# Reading an antibody interface on riboflavin synthase

The starting design is an antibody Fv modelled against bacterial riboflavin synthase. Its VH loops sit over the target's D75 to G81 stretch, while its VL loops reach V14, R16, V21, W68, R74, T77 and P78.

Target sequence: MQGHVDGVGEVVRVEREGDHVLLDVRLPRVVRDVTVLHGSIAMGGVSLTVNAMPEPDVAQVALIPYTWEVTNLRDLTPGDGVNLEGDMLGKFVVEYLERTGRGGPRPGE

Starting design: VH: QVQLVESGPGRVKPSQTLSLTCTVSGDSISSSNYKWNWIRQPAGKELEWIGRIKASGMTLYNPSLKSRVTISVDRSKNEFSLTLNSVTAADTAVYFCGRLLIGVAIDYWGQGTLVTVSS VL: AIQMTQSPSTLSASVGDRVTITCRASQDILDKLAWYQQKPGKAPKLLIYDIKKLQSGVPTRFSGSGSGTEFTLTISSLQPDDFASYYCQQLLDSYTFGRGTKVEIK

Here is the predicted structure of the unmutated complex.
Amino acid sequence: MQGHVDGVGEVVRVEREGDHVLLDVRLPRVVRDVTVLHGSIAMGGVSLTVNAMPEPDVAQVALIPYTWEVTNLRDLTPGDGVNLEGDMLGKFVVEYLERTGRGGPRPGE
Amino acid sequence: QVQLVESGPGRVKPSQTLSLTCTVSGDSISSSNYKWNWIRQPAGKELEWIGRIKASGMTLYNPSLKSRVTISVDRSKNEFSLTLNSVTAADTAVYFCGRLLIGVAIDYWGQGTLVTVSS
Amino acid sequence: AIQMTQSPSTLSASVGDRVTITCRASQDILDKLAWYQQKPGKAPKLLIYDIKKLQSGVPTRFSGSGSGTEFTLTISSLQPDDFASYYCQQLLDSYTFGRGTKVEIK
């Protein structure tokens, strides 16, 4: 049993920057709620660091040449779906806050 | 021996809707390896990509046509379809369907069907 | 949308000539470039994908090169079967084709 999919994101931009490829993905609410700048996100089964959040519901990752060359992420173009898994630590925090009644209203979708 | 065959009326009146179907044989339209494309070519002119659909139903359209175009898939018939609304003479072209192998390009094309928009 | 500028629009050549066709993208398209051959009354045929990868069954006299925004299709020694139109296509976003290059007999 490998990898869990929390939702499907939509690729909105793919762009070269220096030696990296920037991949911007629109997040469904369940993933967005646990995604933070410099946090972790799995895209297509590949664990990545959030490089930027250009919009509240869009996460950008930066793919180094090795990752781009050896993973299926290189096949993604705007309009494609990609399987997402949110940060496990973020999931624990959200669950804790909901159990204790301390979670505020979630940001709008 | 993958084969794609376009079908539909060869003539459509201005302001009406153009509808075409691509029938796929020798392969499954439900495969996650492919995107299914529509392309057109007016006589003596360049190829124009119209849009594509994945088996999941996810679409991408040419921005210049997006307001008039719908592409759909029927998995049970192994077909995908093009609808183009409000046609004019400028929509007269040979229409091709094409299979895009993800990570490659459009590796199989239908033979094309001419659609003439005229009164 | 990403514009693809293809040149020349028409090229006259003789059997045995080296033929070069160029495409320029309006922005970096990574390695998402394909080349097609089309003969009159026929559908296009894929020649090259990912800039330089030759499709199965395509003769080795065809080759591709380039990166980023500028790309070249080369036919090393033109054969009678190669008189046709050639199109590039970017496959990064909106999958735009070049306007084509017609290769004619001199």
């Amino acid at each position: 049993m490998q990898g869990h999919v929390d939702g499907v994101g939509e690729v909105v931009r793919v762009e070269r920057e220096g030696d990296h490829v920037l991949l911007d993905v629109r997040l469904p609410r369940v993933v967005r709620d646990v995604t933070v700048l410099h946090g972790s996100i799995a895209m297509g089964g590949v664990s990545l660091t959030v490089n930027a959040m250009p919009e509240p519901d869009v996460a950008q990752v930066a793919l180094i040449p090795y990752t781009w060359e050896v993973t299926n992420l290189r096949d993604l173009t705007p309009g494609d779906g990609v399987n997402l898994e949110g940060d496990m630590l973020g999931k624990f925090v959200v669950e804790y806050l909901e159990r204790t009644g301390r979670g505020g209203p979630r940001p709008g979708e | 021996q993958v084969q794609l065959v376009e079908s539909g009326p060869g003539r459509v009146k201005p302001s009406q809707t153009l509808s075409l179907t691509c029938t796929v044989s020798g392969d499954s339209i439900s495969s996650s390896n492919y995107k299914w494309n529509w392309i057109r070519q007016p006589a003596g002119k360049e190829l124009e990509w119209i849009g594509r659909i994945k088996a999941s139903g996810m679409t991408l359209y040419n921005p210049s046509l997006k307001s008039r175009v719908t592409i759909s898939v029927d998995r049970s018939k192994n077909e995908f379809s093009l609808t183009l609304n409000s046609v004019t003479a400028a929509d007269t072209a040979v229409y091709f369907c094409g299979r895009l192998l993800i990570g490659v390009a459009i590796d199989y094309w239908g033979q094309g069907t001419l659609v003439t928009v005229s009164s | 949308a990403i514009q693809m500028t293809q040149s020349p629009s028409t090229l006259s050549a003789s059997v045995g000539d080296r033929v070069t066709i160029t495409c320029r993208a309006s922005q970096d398209i990574l390695d998402k470039l394909a080349w097609y051959q089309q003969k009159p009354g026929k559908a296009p045929k894929l020649l090259i994908y990912d800039i330089k990868k030759l499709q199965s069954g395509v003769p080795t006299r065809f080759s591709g090169s380039g990166s980023g925004t500028e790309f070249t299709l080369t036919i090393s020694s033109l054969q009678p079967d190669d008189f046709a139109s050639y199109y590039c296509q970017q496959l990064l976003d909106s999958y735009t084709f070049g306007r084509g290059t017609k290769v004619e007999i001199k």

Binder residues carry a VH or VL prefix and are numbered sequentially along each chain; unprefixed residues are the target's. All structures and outcomes are computed, with no experiment behind them. Each round is compared with the current lead, initially the starting design.

## Round 1: VL K32->W

VL K32, in CDR-L1, hydrogen-bonds to the backbone of R74, close to that residue's positive charge. Could tryptophan cost the binder some grip?

Prediction: Yes, the modelled grip loosens sharply.

No reliable pose emerges. Tryptophan removes the like-charge pairing, but probably cannot reproduce the slender lysine's backbone bond.

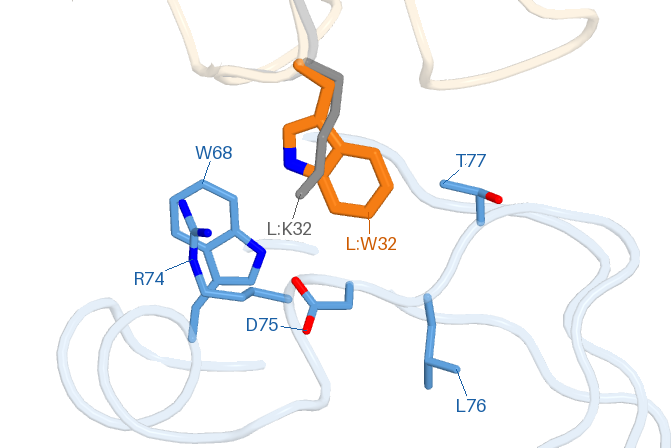
VL K32->W overlaid on the lead's pose near R74 and T77, with the old side chain gray, the new one orange and target residues blue. Dashes in these pictures mark polar contacts in a single prediction; only those that persist from model to model count as bonds in the text.

## Round 2: VL L92->F + VL D93->E

In CDR-L3, VL L92 rests against V14 and VL D93 against P78. Does this variant at least match the current lead?

Prediction: No, it falls far short.

Its placement is uncertain. Both replacements add size and may crowd the loop, though their effects cannot be separated.

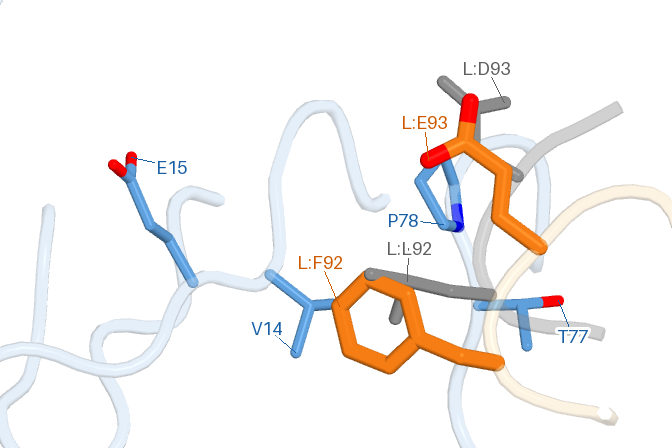
VL L92->F + VL D93->E near V14 and P78.

## Round 3: VH G103->T + VL L92->F

VH G103, in CDR-H3, grazes D75, and VL L92 contacts V14. In brief, what is the expected effect?

Prediction: Binding is expected to diminish greatly.

Again there is no dependable pose. Threonine may restrict a backbone that needs glycine's freedom, or the phenylalanine may fit poorly.

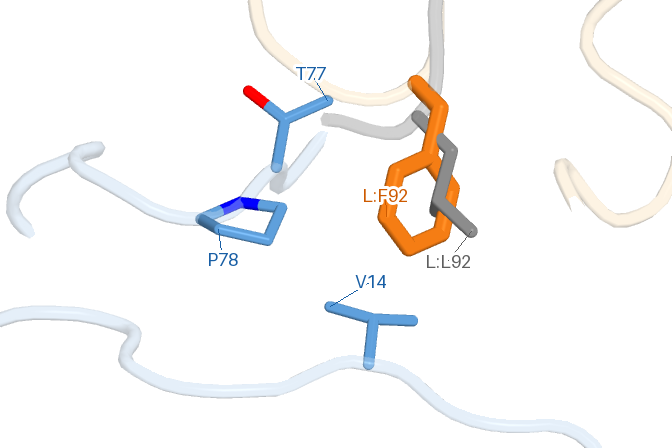
VL L92->F beside V14, T77 and P78.

## Round 4: VH L60->N + VL I29->V + VL S94->G

VH L60, in CDR-H2, brushes P78; VL I29 and VL S94 make no lasting target contact. True or false: these replacements change binding very little.

Prediction: False; computed binding improves, and this becomes the current lead.

VH N60 lightly touches P78 and G79, while the new VL residues stay out of contact. VL L30 gains V14, VL K32 settles against T77 and escapes the charge of R74, and VL D31 switches its salt bridge from R74 to R16. VL Y95 loses its bond to T77. Asparagine may suit the nearby polar backbone, but no single replacement can take the credit.

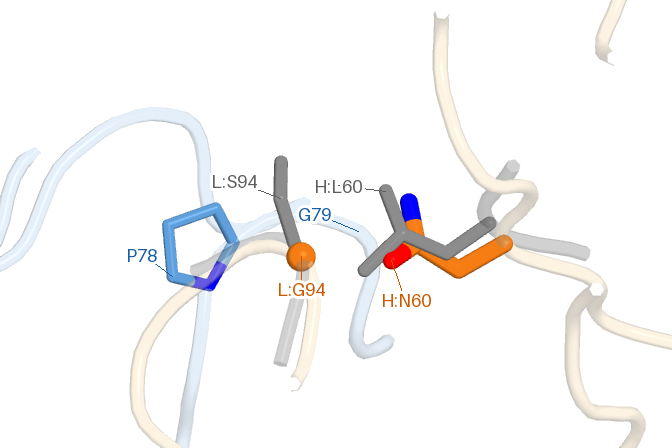
VH L60->N + VL S94->G near P78 and G79.

## Round 5: VH G103->A + VL L30->I + VL K32->E

VH G103 skims D75, VL L30 lies against V14 and R16, and VL K32 bonds to the R74 backbone and contacts T77. How would these replacements change engagement?

Prediction: Modelled engagement weakens greatly.

No convincing pose forms. Glutamate might seem a partner for R74, but it cannot donate lysine's hydrogen bond. Either other replacement could also contribute.

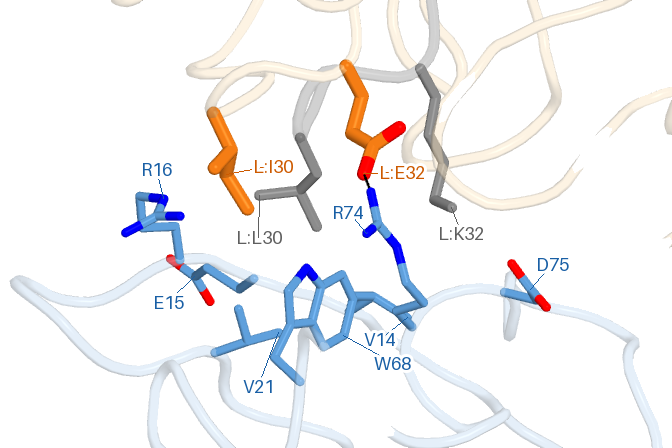
VL L30->I + VL K32->E near V14, R16 and R74.

## Round 6: VL D28->Y + VL L92->F + VL D93->F

VL D28 forms a salt bridge with R16, while VL L92 and VL D93 contact V14 and P78. Could aromatic rings here cost some grip?

Prediction: Yes, the computed grip is far looser.

The binder finds no settled position. Losing the acid opposite R16 and enlarging CDR-L3 are both plausible causes.

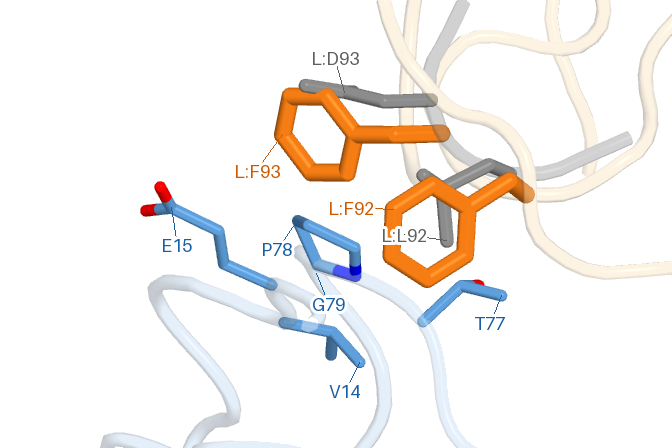
VL L92->F + VL D93->F overlaid on the lead's pose near V14 and P78.

## Round 7: VH M58->F + VH T59->D

In CDR-H2, VH M58 lies on D80 and G81, and VH T59 grazes G79. Is this variant at least as good as the current lead?

Prediction: Yes, it surpasses the lead and replaces it.

VH F58 keeps those contacts and reaches V8; VH D59 still only grazes G79. VH R52 and VH N60 gain hydrogen bonds to the P78 backbone, and VL L30 gains V21, although VL D31 loses its bridge to R16. A flat ring plausibly suits this glycine-rich strand surface, but the replacements are not tested separately.

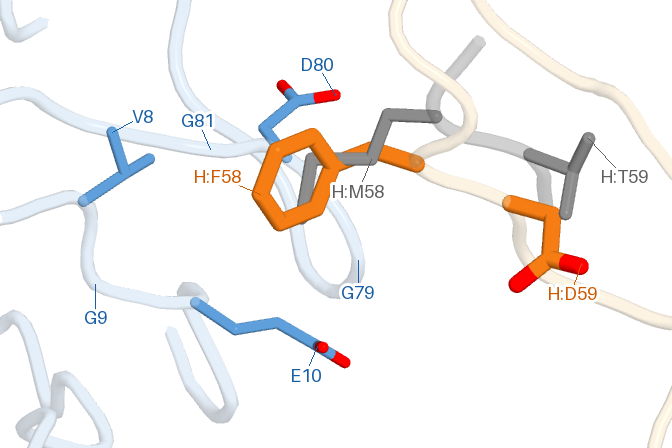
VH M58->F + VH T59->D beside V8, G79, D80 and G81.

## Round 8: VH D59->T + VL L30->I + VL L92->D

VH D59 brushes G79, VL L30 nestles against R16, V21 and W68, and VL L92 contacts V14. What should this do to binding?

Prediction: A large decline is expected.

VH T59 remains marginal and VL I30 adds V14 and E15, but VL D92 hardly reaches V14. Bonds from VH K35 to T77 and VH R52 to P78 disappear, despite new links to D75 and R74. Placing a charge against nonpolar V14 may be part of the cost.

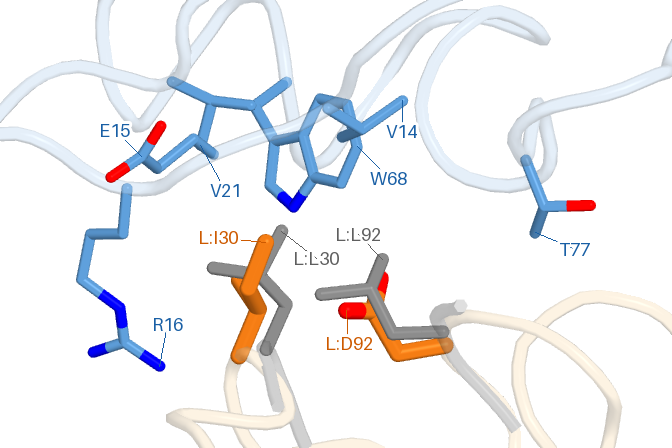
VL L30->I + VL L92->D near V14, R16, V21 and W68.

## Round 9: VH S32->D

VH S32, in CDR-H1, has no persistent target contact. True or false: aspartate changes binding very little.

Prediction: True; computed binding is about the same, and the lead stays.

The aspartate also makes no steady contact, which probably explains the tolerance. Elsewhere, VL D50 gains a salt bridge with R74.

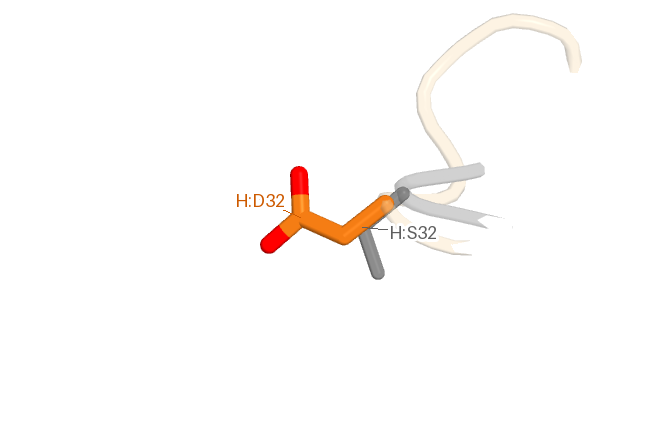
VH S32->D, with no target residue close enough to draw.

## Round 10: VH R52->N

VH R52, in CDR-H2, bridges to D80 and hydrogen-bonds to the P78 backbone. How would asparagine change engagement?

Prediction: Modelled engagement becomes much weaker.

VH N52 loses touch with the target, VH F58 loses D80, and VL K32 loses T77. Asparagine is short and neutral, so the position apparently needs arginine's reach, charge or both.

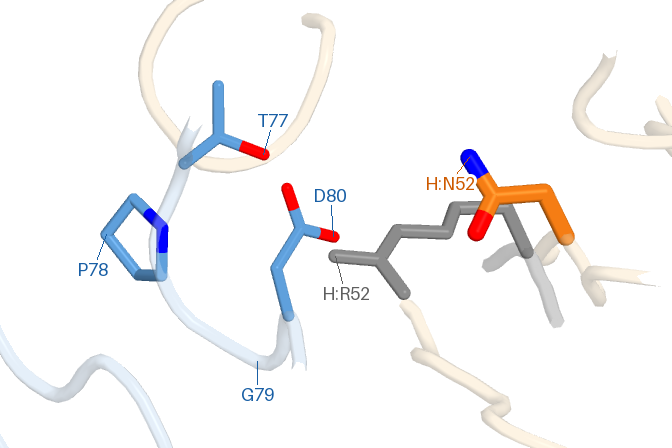
VH R52->N near P78 and D80.

## Round 11: VH S56->D

VH S56 sits in CDR-H2 without steady target contact. Could aspartate cost some grip?

Prediction: No, the modelled grip tightens, giving a new lead.

VH D56 also stays off the target, while VH N60 now rests on G79. An indirect effect on the loop is possible, but the contacts do not really explain the gain.

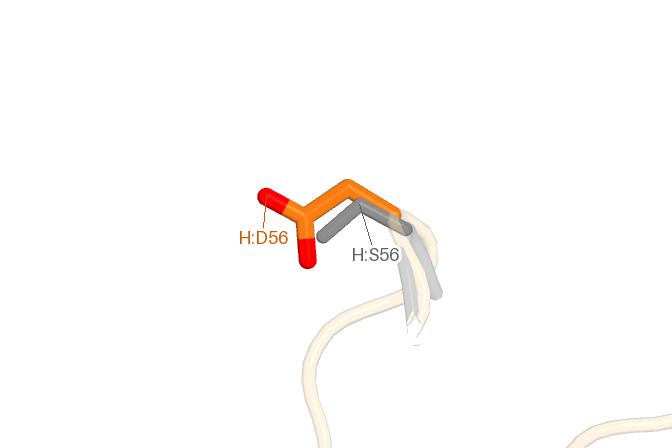
VH S56->D, with no target residue within drawing range.

## Round 12: VL D28->Q + VL L30->Q

VL D28 pairs with R16, and VL L30 contacts R16, V21 and W68. Does this variant hold its own against the current lead?

Prediction: No, it falls well short.

No trustworthy pose results. The glutamines remove a charge partner and a nonpolar side chain together, and either loss could matter.

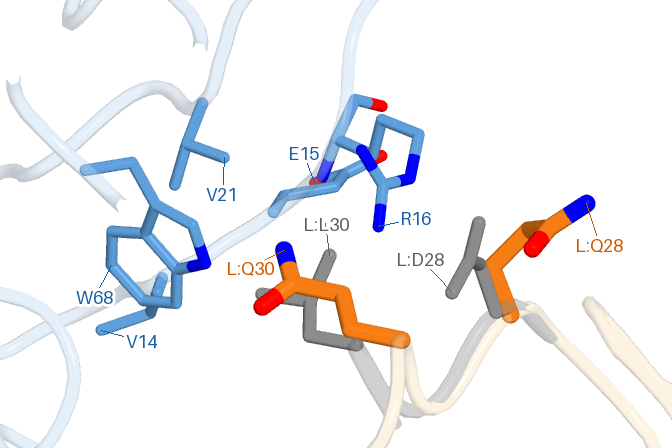
VL D28->Q + VL L30->Q overlaid on the lead's pose near R16, V21 and W68.

## Round 13: VH K35->R

VH K35, in CDR-H1, hydrogen-bonds to T77 and bridges to D80. What is the expected effect of arginine?

Prediction: Binding is expected to diminish.

VH R35 keeps the D80 bridge but bonds to the D75 backbone instead of T77, and VL K32 loses T77 too. Charge alone seems insufficient; lysine's smaller tip probably fits better.

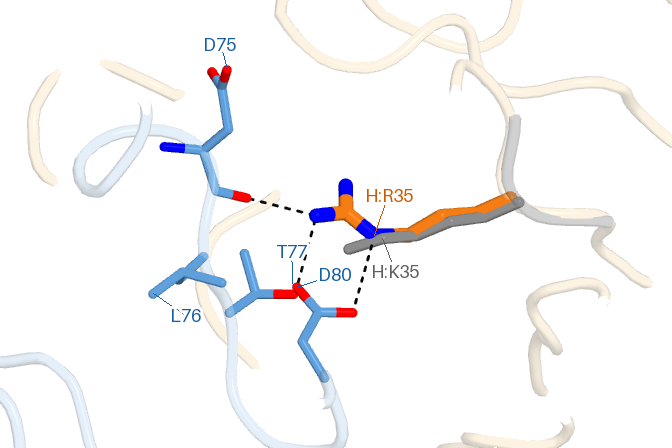
VH K35->R beside D75, T77 and D80.

## Round 14: VH K54->M + VH D59->Y + VL K32->Q

VH K54 and VH D59 lightly touch D80 and G79, respectively; VL K32 holds the R74 backbone and T77. True or false: binding changes very little.

Prediction: False; computed binding deteriorates severely.

The pose is unresolved. Losing VL K32 is a reasonable suspect given round 1, though the VH replacements may contribute.

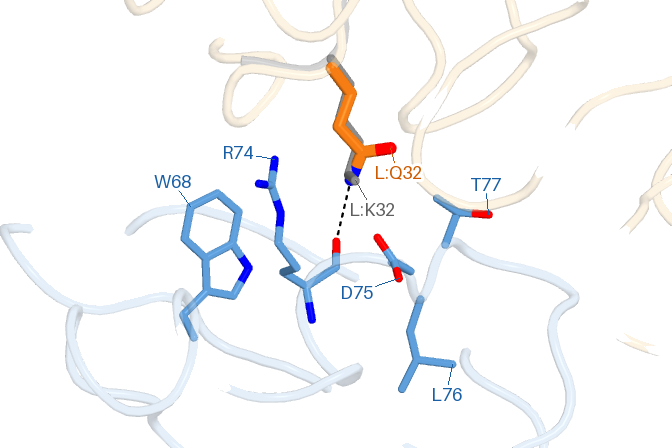
VL K32->Q near R74 and T77.

## Round 15: VL L30->Y

VL L30 sits among R16, V21 and W68. How would tyrosine change engagement?

Prediction: Modelled engagement drops steeply.

No reliable placement remains. This patch probably favors leucine's particular shape, since variants carrying isoleucine or glutamine also fare badly, albeit alongside other replacements.

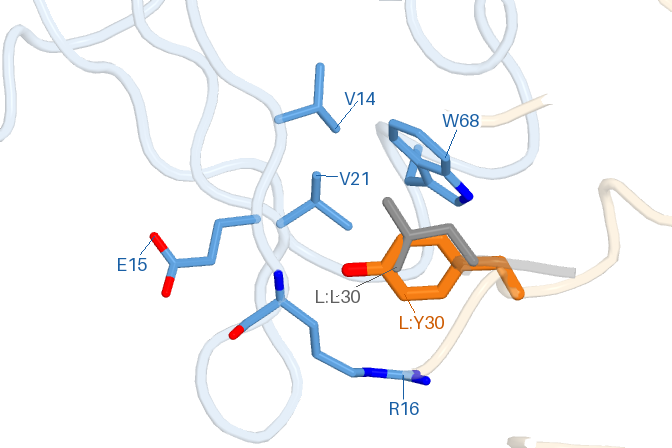
VL L30->Y near R16, V21 and W68.

## Round 16: VH D59->L + VL L92->F + VL Y95->W

VH D59 skims G79, VL L92 contacts V14, and VL Y95 again hydrogen-bonds to T77 in the current lead. Could these replacements cost some grip?

Prediction: Yes, the computed grip loosens greatly.

VL F92 spreads across V14, T77 and P78 and adds a backbone hydrogen bond with T77, but VH L59 and VL W95 make no steady contact. VH K35 loses T77, VH R52 loses P78, and VH F58 loses V8. These losses apparently outweigh the new contacts.

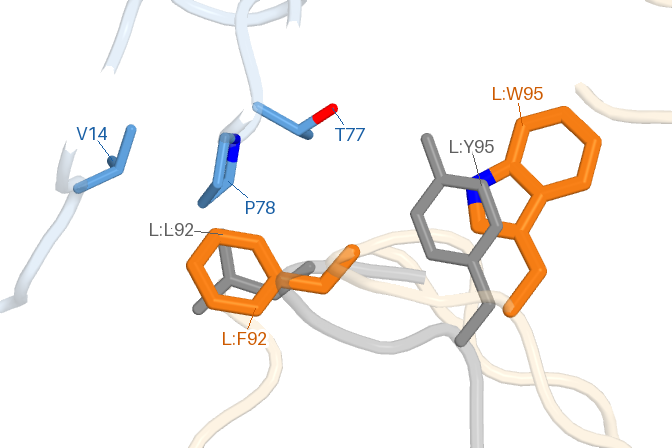
VL L92->F + VL Y95->W near V14, T77 and P78.

## Round 17: VL L30->Q + VL Y95->A

VL L30 covers R16, V21 and W68, and VL Y95 bonds to T77. Can this variant equal the current lead?

Prediction: No, it falls far below.

Its pose is uncertain. Glutamine may suit the largely nonpolar patch poorly, and alanine lacks tyrosine's hydroxyl and reach.

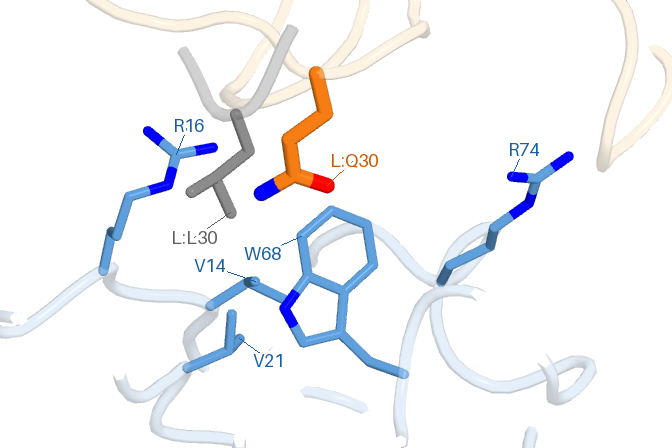
VL L30->Q near R16, V21 and W68.

## What this target wants

The best design comes from round 11 and carries VH S56->D + VH M58->F + VH T59->D + VH L60->N + VL I29->V + VL S94->G. Its interface is confidently modelled, and its predicted binding is far better than the start's.

Final design: VH: QVQLVESGPGRVKPSQTLSLTCTVSGDSISSSNYKWNWIRQPAGKELEWIGRIKADGFDNYNPSLKSRVTISVDRSKNEFSLTLNSVTAADTAVYFCGRLLIGVAIDYWGQGTLVTVSS VL: AIQMTQSPSTLSASVGDRVTITCRASQDVLDKLAWYQQKPGKAPKLLIYDIKKLQSGVPTRFSGSGSGTEFTLTISSLQPDDFASYYCQQLLDGYTFGRGTKVEIK

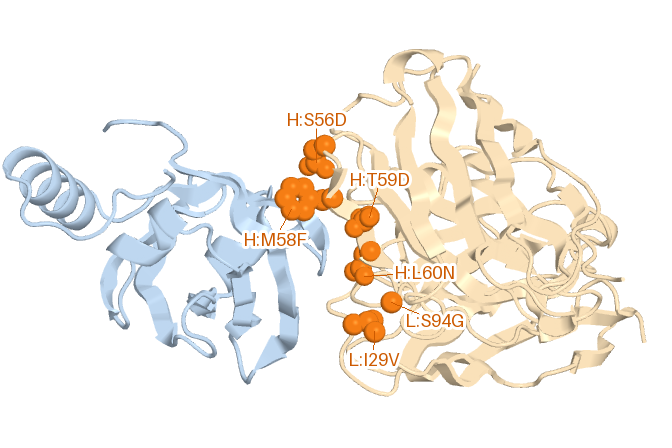
The final complex, with the target pale blue, the binder pale orange and side chains that differ from the start as orange spheres.

Around T77 to G81, the predictions favor lysine at VH 35 and arginine at VH 52, pairing with D80 while bonding to T77 and the P78 backbone, respectively. Nearby, they favor a ring at VH 58 and asparagine at VH 60, each introduced with other replacements. Aspartate at VH 56 helps without direct contact.

On the VL side, they favor leucine at VL 30 against R16, V21 and W68, and lysine at VL 32 for the R74 backbone. Evidence is less direct for the acid at VL 28 facing R16, leucine at VL 92 on V14, aspartate at VL 93 on P78 and tyrosine at VL 95 bonding to T77. VH I102 on D75 and VL D50 opposite R74 also contribute contacts but are never varied.

The predictions argue against large rings at VL 30 or VL 32, a short neutral residue at VH 52, and even arginine at VH 35. Every variant replacing VL L92 or VH G103 also does poorly, though neither is changed alone.